Side-chain swaps in a nanobody against a Pseudomonas LysR-type protein

The starting design was a 118-residue nanobody that sat against the helices of an HTH lysR-type domain-containing protein from Pseudomonas. Nothing here was made or tested; all structures and binding effects were computed.

Target sequence: MSNPPLVPLHTLWFFEAVARQKSFTKASRVLSVTQSAVSKQVKNLESNLGLELFERRGPEVALTEAGAMLLECVQPMLLALNQTVQSLKRR

Starting nanobody: EVQLQESGGGLVQAGGSLRLSCAASGSISSAAAAGWYRQAPGKQREVVAVILSSGRPAYVDSVKGRFTISRDNAKNTVYLQMNSLKPEDTAVYYCNVMQDFGTGKSEWGKGTLVTVSS

Predicted structure:
Amino acid sequence: MSNPPLVPLHTLWFFEAVARQKSFTKASRVLSVTQSAVSKQVKNLESNLGLELFERRGPEVALTEAGAMLLECVQPMLLALNQTVQSLKRR
Amino acid sequence: EVQLQESGGGLVQAGGSLRLSCAASGSISSAAAAGWYRQAPGKQREVVAVILSSGRPAYVDSVKGRFTISRDNAKNTVYLQMNSLKPEDTAVYYCNVMQDFGTGKSEWGKGTLVTVSS
């Protein structure tokens, strides 16, 4: 565990919210940050991976194939983290 | 901000079944997760089942194969089908909707009592 993470872990919250909301604007609202902040964090993640995770298809934002692969990992991971933190706070 | 109301609890014999419903006052289709938790007397509230926005369910081991979580986004309702009930399933069951993983913002229902007699 001494190696740096493969991706900037903080960016995963932003990526997941955009994917779920299908909108950068809606994700920014849910996260209580500016839309430009969300966009910057997602671009940071994409630059780190060297891949685009989203594409524009009409009015909604859609996942690329790479984005869909990442989301399948990220959502269960974030759920497990939140469940563990909830358990710790009840101790 | 949604308000959650559970229903369907009650007294049931061991081996029986109950179906819990959690009606939300607004849309839950974009919530990060929705789920059922339970709290037995003198114990901490624990996760029972969760359903992700993708539709993927997850269960605690003690209920796998007996309980099924589902949701109906058109009705803004989350369900828990509980089969093969055991006395150790006796608890107050709470609905939870987590709006977002990043902020951790979630809503809780007031709970519905399930009592399983031997």
């Amino acid at each position: 565990m001494s190696n740096p993470p493969l991706v900037p872990l903080h960016t995963l919250w932003f990526f997941e919210a955009v994917a779920r909301q299908k909108s950068f604007t809606k994700a920014s609202r849910v996260l209580s940050v500016t839309q430009s902040a969300v966009s910057k964090q997602v671009k940071n993640l994409e630059s780190n991976l060297g891949l685009e995770l989203f594409e524009r298809r009409g009015p909604e934002v859609a996942l690329t194939e790479a984005g869909a692969m990442l989301l399948e990992c990220v959502q269960p991971m974030l759920l497990a983290l939140n469940q563990t933190v909830q358990s710790l706070k009840r101790r | 901000e949604v308000q959650l109301q559970e229903s369907g609890g009650g007294l049931v014999q061991a081996g029986g079944s109950l179906r819990l419903s959690c009606a939300a006052s607004g849309s839950i289709s974009s919530a990060a997760a929705a789920g059922w938790y339970r709290q037995a007397p003198g114990k901490q509230r624990e996760v029972v089942a969760v359903i992700l926005s993708s539709g993927r369910p997850a269960y605690v081991d003690s209920v796998k194969g007996r309980f099924t979580i589902s949701r109906d986004n058109a009705k803004n309702t989350v369900y828990l089908q509980m089969n093969s009930l055991k006395p150790e399933d006796t608890a107050v069951y709470y609905c939870n909707v987590m709006q977002d993983f990043g902020t951790g913002k979630s809503e809780w229902g007031k709970g519905t009592l399930v009592t399983v007699s031997s």

Numbering runs sequentially along each chain, not by an antibody scheme. The binder's CDR1 loop lay against target R20 and Q21, while CDR2 covered target Q75, P76 and L79. In CDR3, binder D100 paired with target R20, and binder F101 sat among target W13, E16, L78 and L79. Each trial swapped binder residues in the working design, meaning the best one so far.

Trial 1 combined S30→N and S53→R. The backbone of S30 had hydrogen-bonded to target R20 and Q21, while S53 rested on target R20 and hydrogen-bonded to Q75. This variant was predicted to be a weaker binder than the start. It had no reliable pose, though placing an arginine beside target R20 may have caused repulsion.

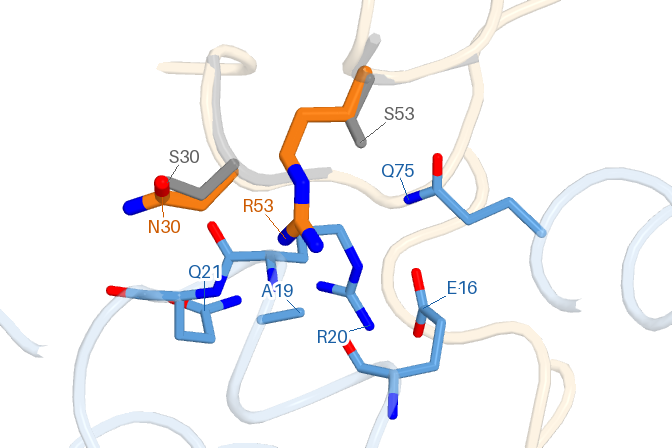
S30→N and S53→R overlaid on the earlier pose near target R20, Q21 and Q75, with old side chains gray, new ones orange and target residues blue. Throughout, dashed lines are the polar contacts of just the one model drawn; the discussion ignores those that don't recur across predictions.

Trial 2 paired S30→T, beside target R20 and Q21, with F101→T. Besides its packing around target W13 and L78, F101 had made a backbone hydrogen bond to target N82. With these swaps included, the binder was expected to underperform the working design. Its placement was uncertain, but threonine probably could not fill the space left by the ring.

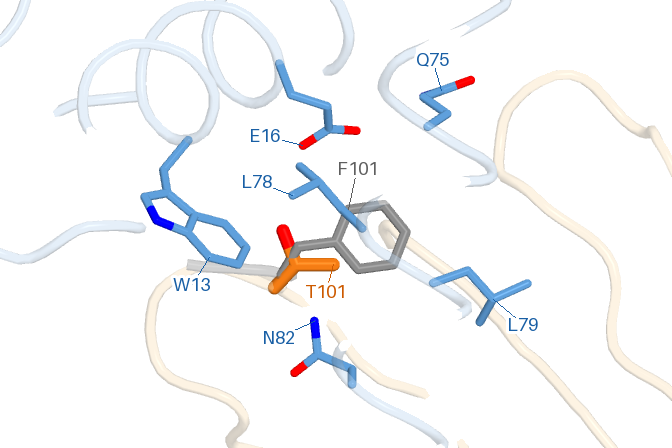
F101→T overlaid on the earlier pose among target W13, E16, L78 and L79.

Trial 3 changed the same two contact points with S30→D and F101→S. The target was predicted to find this a looser partner. Again no dependable pose emerged. Small, polar serine seemed a poor substitute among tryptophan and leucines, although the two swaps could not be judged separately.

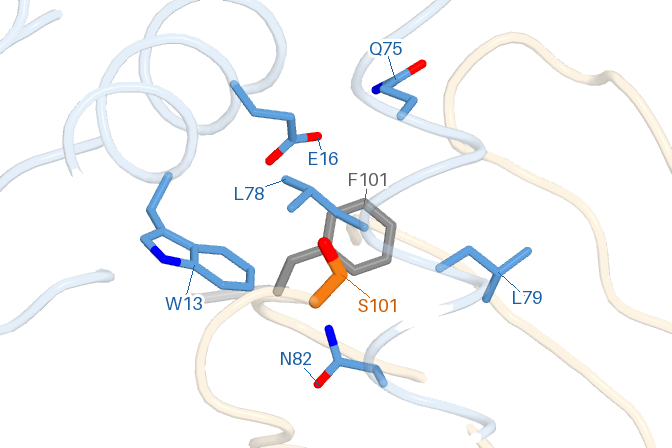
F101→S overlaid on the earlier pose near target W13, L78, L79 and N82.

Trial 4 made V50→I and S53→D. V50 had touched target L79, and S53 had bridged target R20 and Q75. Once swapped, the nanobody was modelled as binding more loosely. With no trustworthy pose, there were no contacts to explain why.

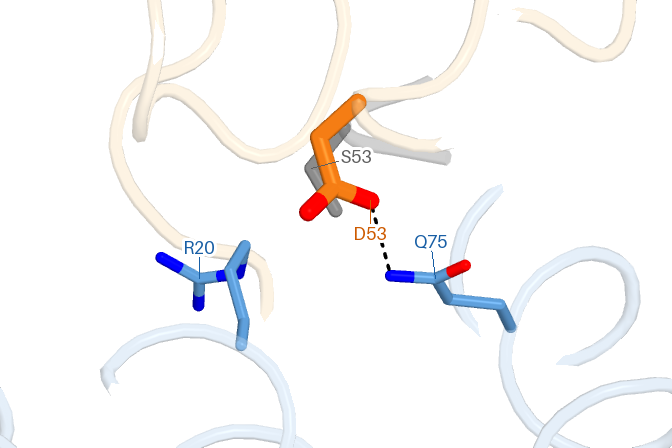
S53→D beside target R20 and Q75.

Trial 5 introduced G102→M and G104→Q in CDR3. G102 had only grazed target W13 and L31, and G104 had grazed target N82. The variant was predicted to be a far stronger binder and became the working design. M102 lay against target W13, F14 and L31, while Q104 touched and hydrogen-bonded to target N82. Glycine has no side chain, so the gain plausibly came from covering an unused hydrophobic patch, adding a polar contact, or both.

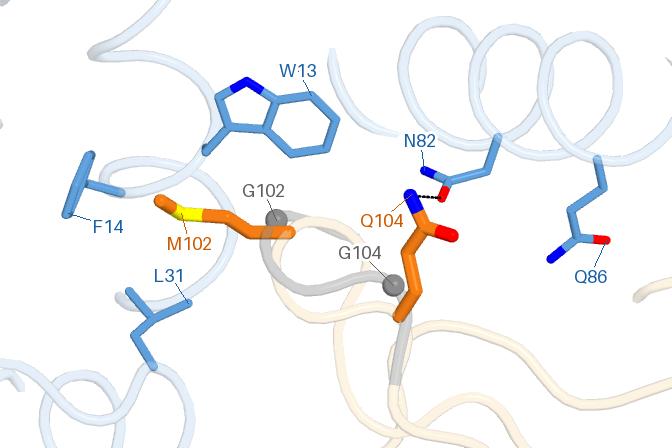
G102→M and G104→Q with target W13, F14, L31 and N82.

Trial 6 tried F101→L and M102→D. F101 had contacted target W13, E16, L78, L79 and N82, and M102 had covered target W13, F14 and L31. Carrying both swaps, the binder was expected to fall far short of the working design. It could not be placed with confidence. Removing the ring while pushing a charge against nonpolar side chains was the likely cost.

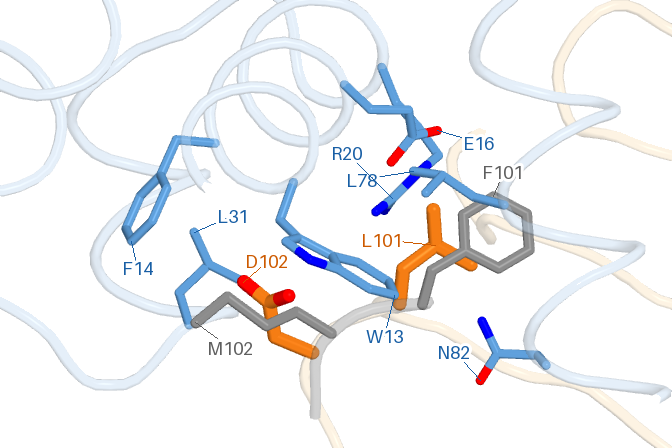
F101→L and M102→D overlaid on the earlier pose near target W13, F14, L31 and L78.

Trial 7 made S53→L and R56→V, where S53 had met target R20 and Q75, and R56 had leaned on target P76. The prediction was a much looser partner for the target. No clear pose resulted, but leucine cannot make serine's side-chain hydrogen bond, which may have contributed.

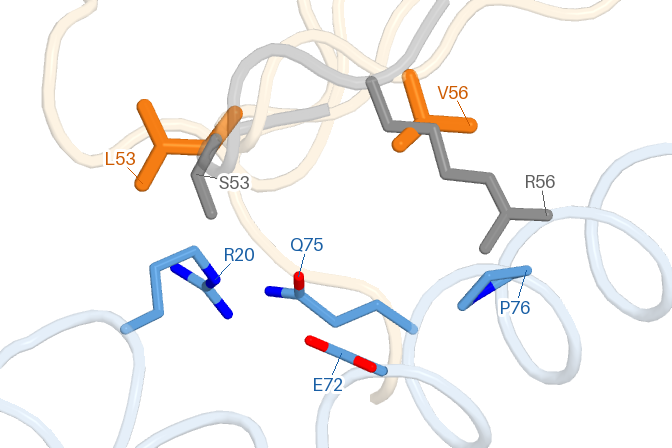
S53→L and R56→V with target R20, E72, Q75 and P76.

Trial 8 put smaller residues at those same contacts, S53→A and R56→S. With these in place, computed binding was looser. A53 still touched target R20 but lacked the bond to Q75, and S56 made no lasting contact. Binder Q44 also lost a hydrogen bond to the backbone of target R90. Any of these losses could have mattered.

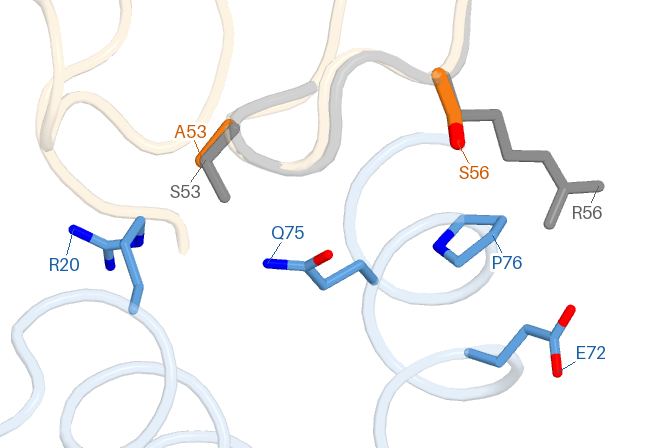
S53→A and R56→S with target R20, E72, Q75 and P76.

Trial 9 was the single swap L52→Y, at a residue lying across target Q75, P76 and L79. This variant was a stronger predicted binder and became the working design. Y52 touched the same residues, perhaps covering the helix better with its broad ring. Elsewhere, binder R56 traded target P76 for a salt bridge with E72, and binder F101 reached target Q75. Hydrogen bonds from binder S30 to target Q21 and binder Q44 to target R90 disappeared, suggesting that the whole nanobody had shifted a little.

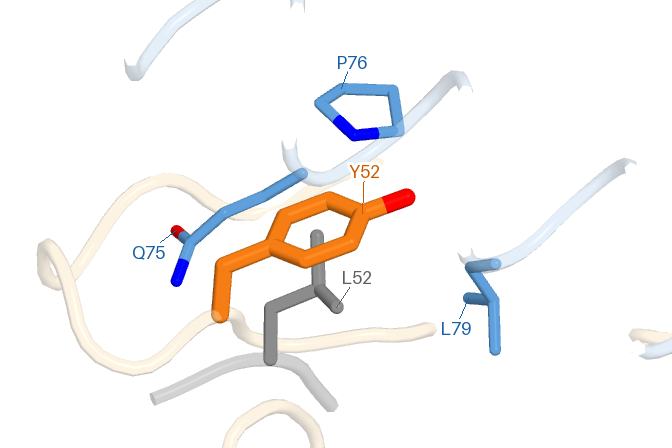
L52→Y against target Q75, P76 and L79.

Trial 10 combined Y52→R, on that same stretch of helix, with S53→V, between target R20 and Q75. With this pair included, the binder was expected to trail the working design by a wide margin. R52 kept the tyrosine's neighbors, while V53 kept target R20 but lost the bond to Q75. That loss, or a flexible charged chain standing in for a ring, may have been responsible.

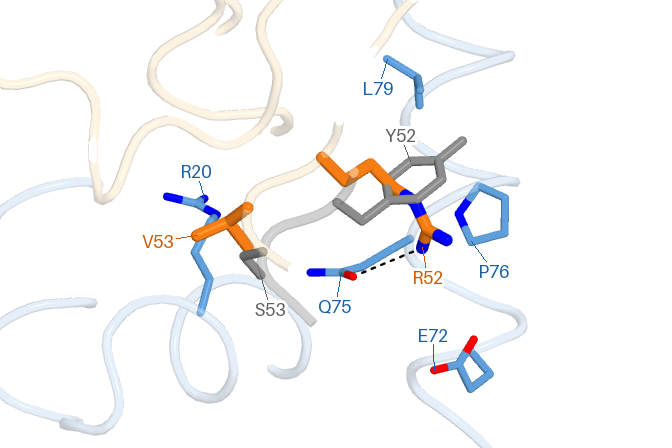
Y52→R and S53→V near target R20, Q75, P76 and L79.

Trial 11 made only M102→Q, where methionine had covered target W13, F14 and L31. The target was predicted to hold this variant more loosely. Q102 retained target W13 and L31 but lost F14. The two side chains are similar in length, so the result suggested that this patch preferred a nonpolar tip to an amide.

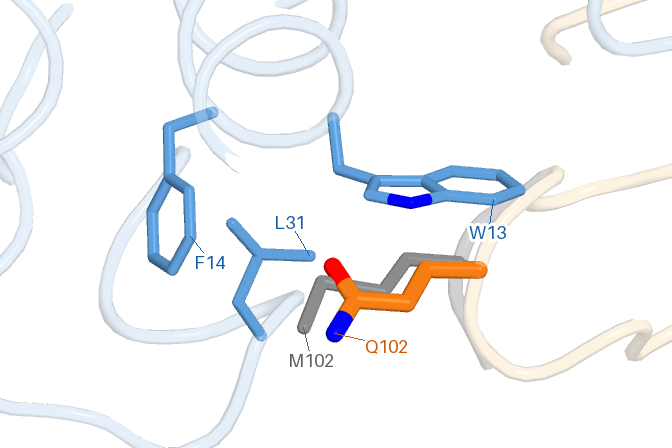
M102→Q beside target W13, F14 and L31.

Trial 12 paired S30→D with D100→E. The S30 backbone had bonded to target R20, and D100 had formed a salt bridge with that arginine while touching target V30 and lying near the like-charged E16. Once both were adopted, the nanobody was predicted to bind more tightly, and it became the working design. D30 kept the backbone bond. E100 kept both charged neighbors but touched target L31 instead of V30, and binder M98 gained target L79. Glutamate's longer reach or extra negative charge near target R20 could have helped, but neither swap was tried alone.

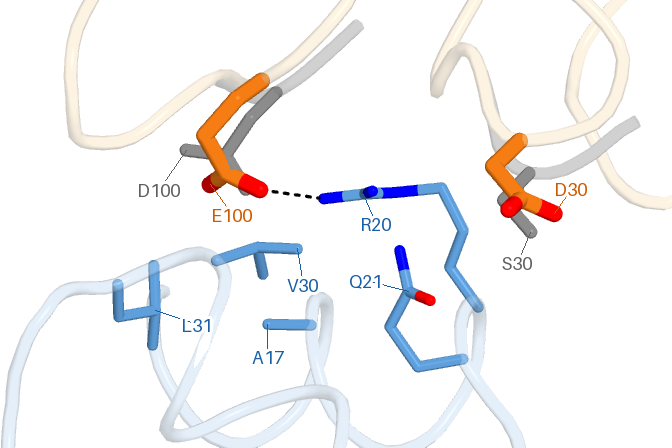
D100→E and S30→D near target R20, Q21, V30 and L31.

Trial 13 tried A31→F and R56→Y. A31 had only brushed target R20, and R56 by then simply rested against target E72. The variant was a weaker binder in the prediction. Both rings kept the old contacts, and binder Y37 gained a hydrogen bond to target Q83, so the contacts did not explain the decline.

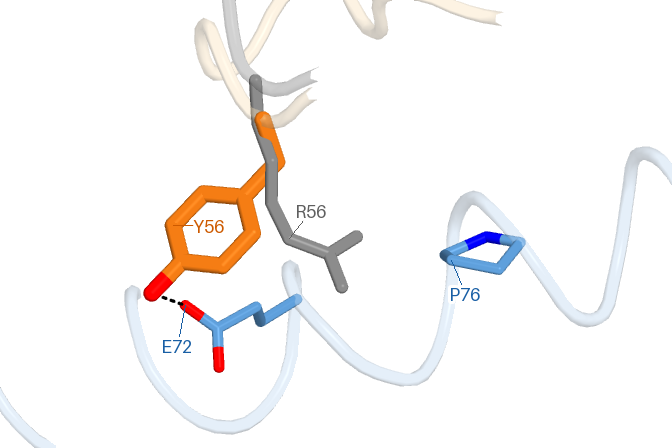
R56→Y near target E72 and P76.

Trial 14 made Y52→L and S53→Y. Y52 had covered target Q75, P76 and L79, and S53 had met target R20 and Q75. With both present, the binder was expected to underperform the working design. L52 kept its neighbors, and Y53 touched target R20 and Q75 without the hydrogen bond. Binder M98 lost target L79 and binder F101 lost target Q75, hinting that changes in CDR2 had disturbed CDR3 packing.

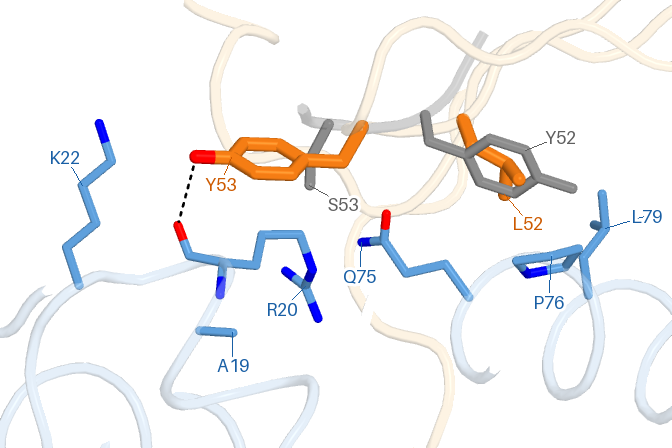
Y52→L and S53→Y near target R20, Q75, P76 and L79.

Trial 15 combined S53→W, again between target R20 and Q75, with M98→H, where methionine had touched target L79 and N82. The target was predicted to find this a looser partner. W53 spread over target A19, R20, K22 and L71, while H98 kept target L79 and hydrogen-bonded to N82. Binder Y37 bonded to target Q83, and the backbone of binder S54 took over bonding to target Q75. The added contacts brought no net benefit and left the cause unclear.

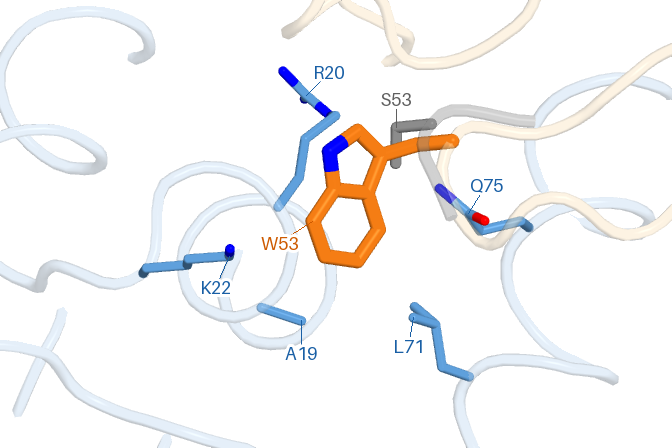
S53→W among target A19, R20, K22, L71 and Q75.

Trial 16 made Y52→I and F101→A. Both rings had touched target Q75 and L79, with F101 also reaching target W13, E16 and L78. After these swaps, modelled binding was far looser. There was no convincing pose, probably because too much packing surface had been removed at once.

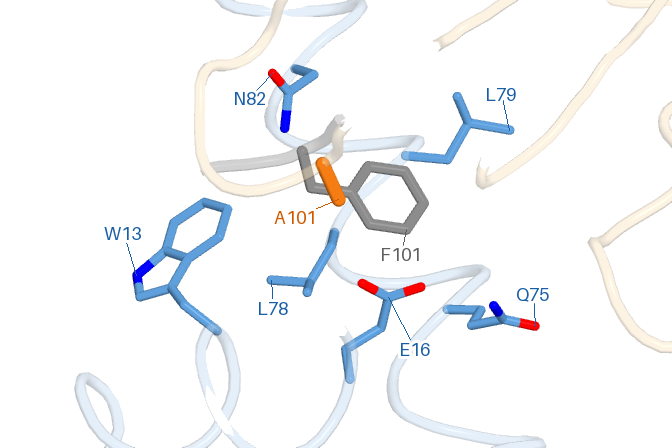
F101→A overlaid on the earlier pose among target W13, Q75, L78 and L79.

Trial 17 paired D30→S, at the backbone bond to target R20, with M102→A, on target W13, F14 and L31. This variant was predicted to be weaker than the working design. S30 kept the bond, but A102 reached only target W13, and binder E100 lost target L31. Uncovering the hydrophobic patch was a likely cause, though the lost charge could also have counted.

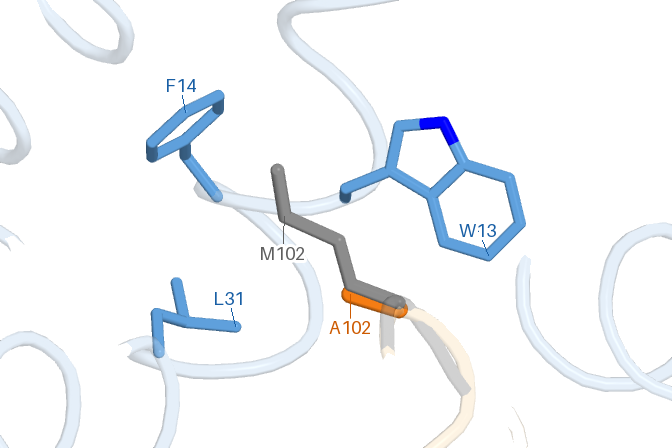
M102→A beside target W13, F14 and L31.

Trial 18 was Y52→T alone, replacing the ring over target Q75, P76 and L79. With threonine there, the binder was expected to lag behind the working design. T52 touched and hydrogen-bonded to target Q75 only, and binder M98 lost target L79. Binder S54 gained a bond to target Q75 and binder R56 regained target P76, but these apparently could not replace the ring's broad coverage.

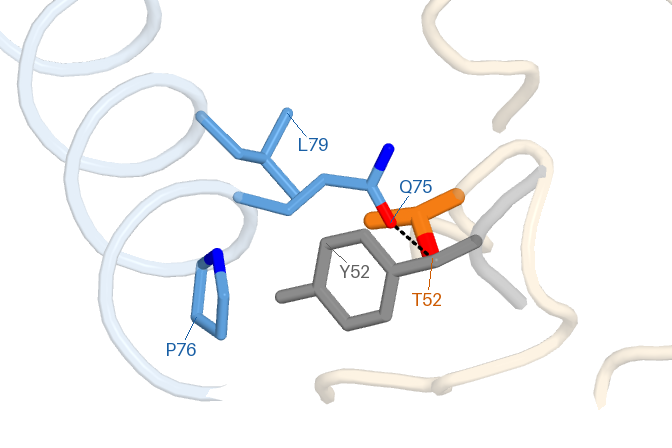
Y52→T with target Q75, P76 and L79.

Trial 19 made S54→K and E100→D. S54 had skimmed target Q75, while E100 had paired with target R20 and touched L31. The target was predicted to find this a far looser partner. K54 reached target L63 and L71, D100 kept the salt bridge but moved back to target V30, and binder Y37 bonded to target Q83. The shorter acid or the added positive charge may have hurt, but the contacts did not account for so large a drop.

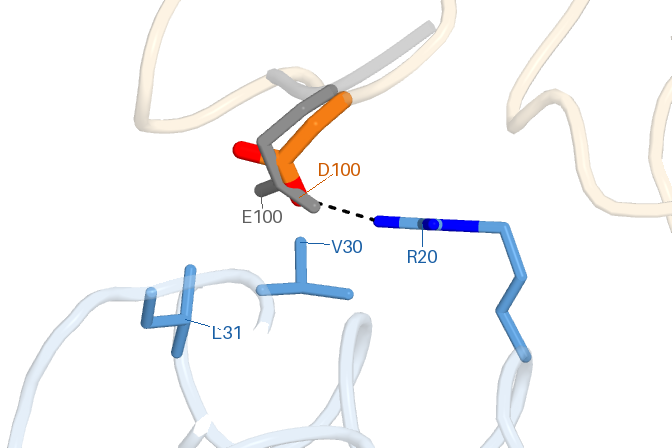
E100→D near target R20, V30 and L31.

The best design overall came from trial 12 and carried S30→D, L52→Y, D100→E, G102→M and G104→Q. It was predicted to bind far better than the start, with moderate confidence in its modelled interface.

Final nanobody: EVQLQESGGGLVQAGGSLRLSCAASGSISDAAAAGWYRQAPGKQREVVAVIYSSGRPAYVDSVKGRFTISRDNAKNTVYLQMNSLKPEDTAVYYCNVMQEFMTQKSEWGKGTLVTVSS

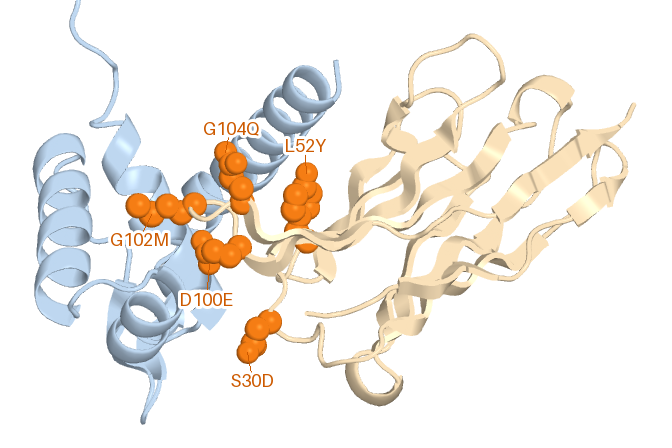
The whole final complex, with the target pale blue, the binder pale orange and the side chains that differ from the start as orange spheres.

For this target, the predictions favored hydrophobic coverage with polar contacts around it. Single swaps gave the clearest evidence: tyrosine beat leucine and threonine at binder position 52, over target Q75, P76 and L79, and methionine beat glutamine at 102, against target W13, F14 and L31. Binder F101 linked those surfaces, and every variant lacking it fared worse, although each also carried a second swap.

Around target R20, the predictions favored binder D30 and E100 as a pair, along with a small hydrogen-bonding serine at 53, which likewise was only ever replaced alongside another residue. Binder Q104 arrived with M102, but its bond to target N82 was absent from the final interface, so its own value remained uncertain. The changes to avoid, by these predictions, were shrinking the rings at 52 and 101, making 102 small, polar or charged, and putting bulk or charge at 53.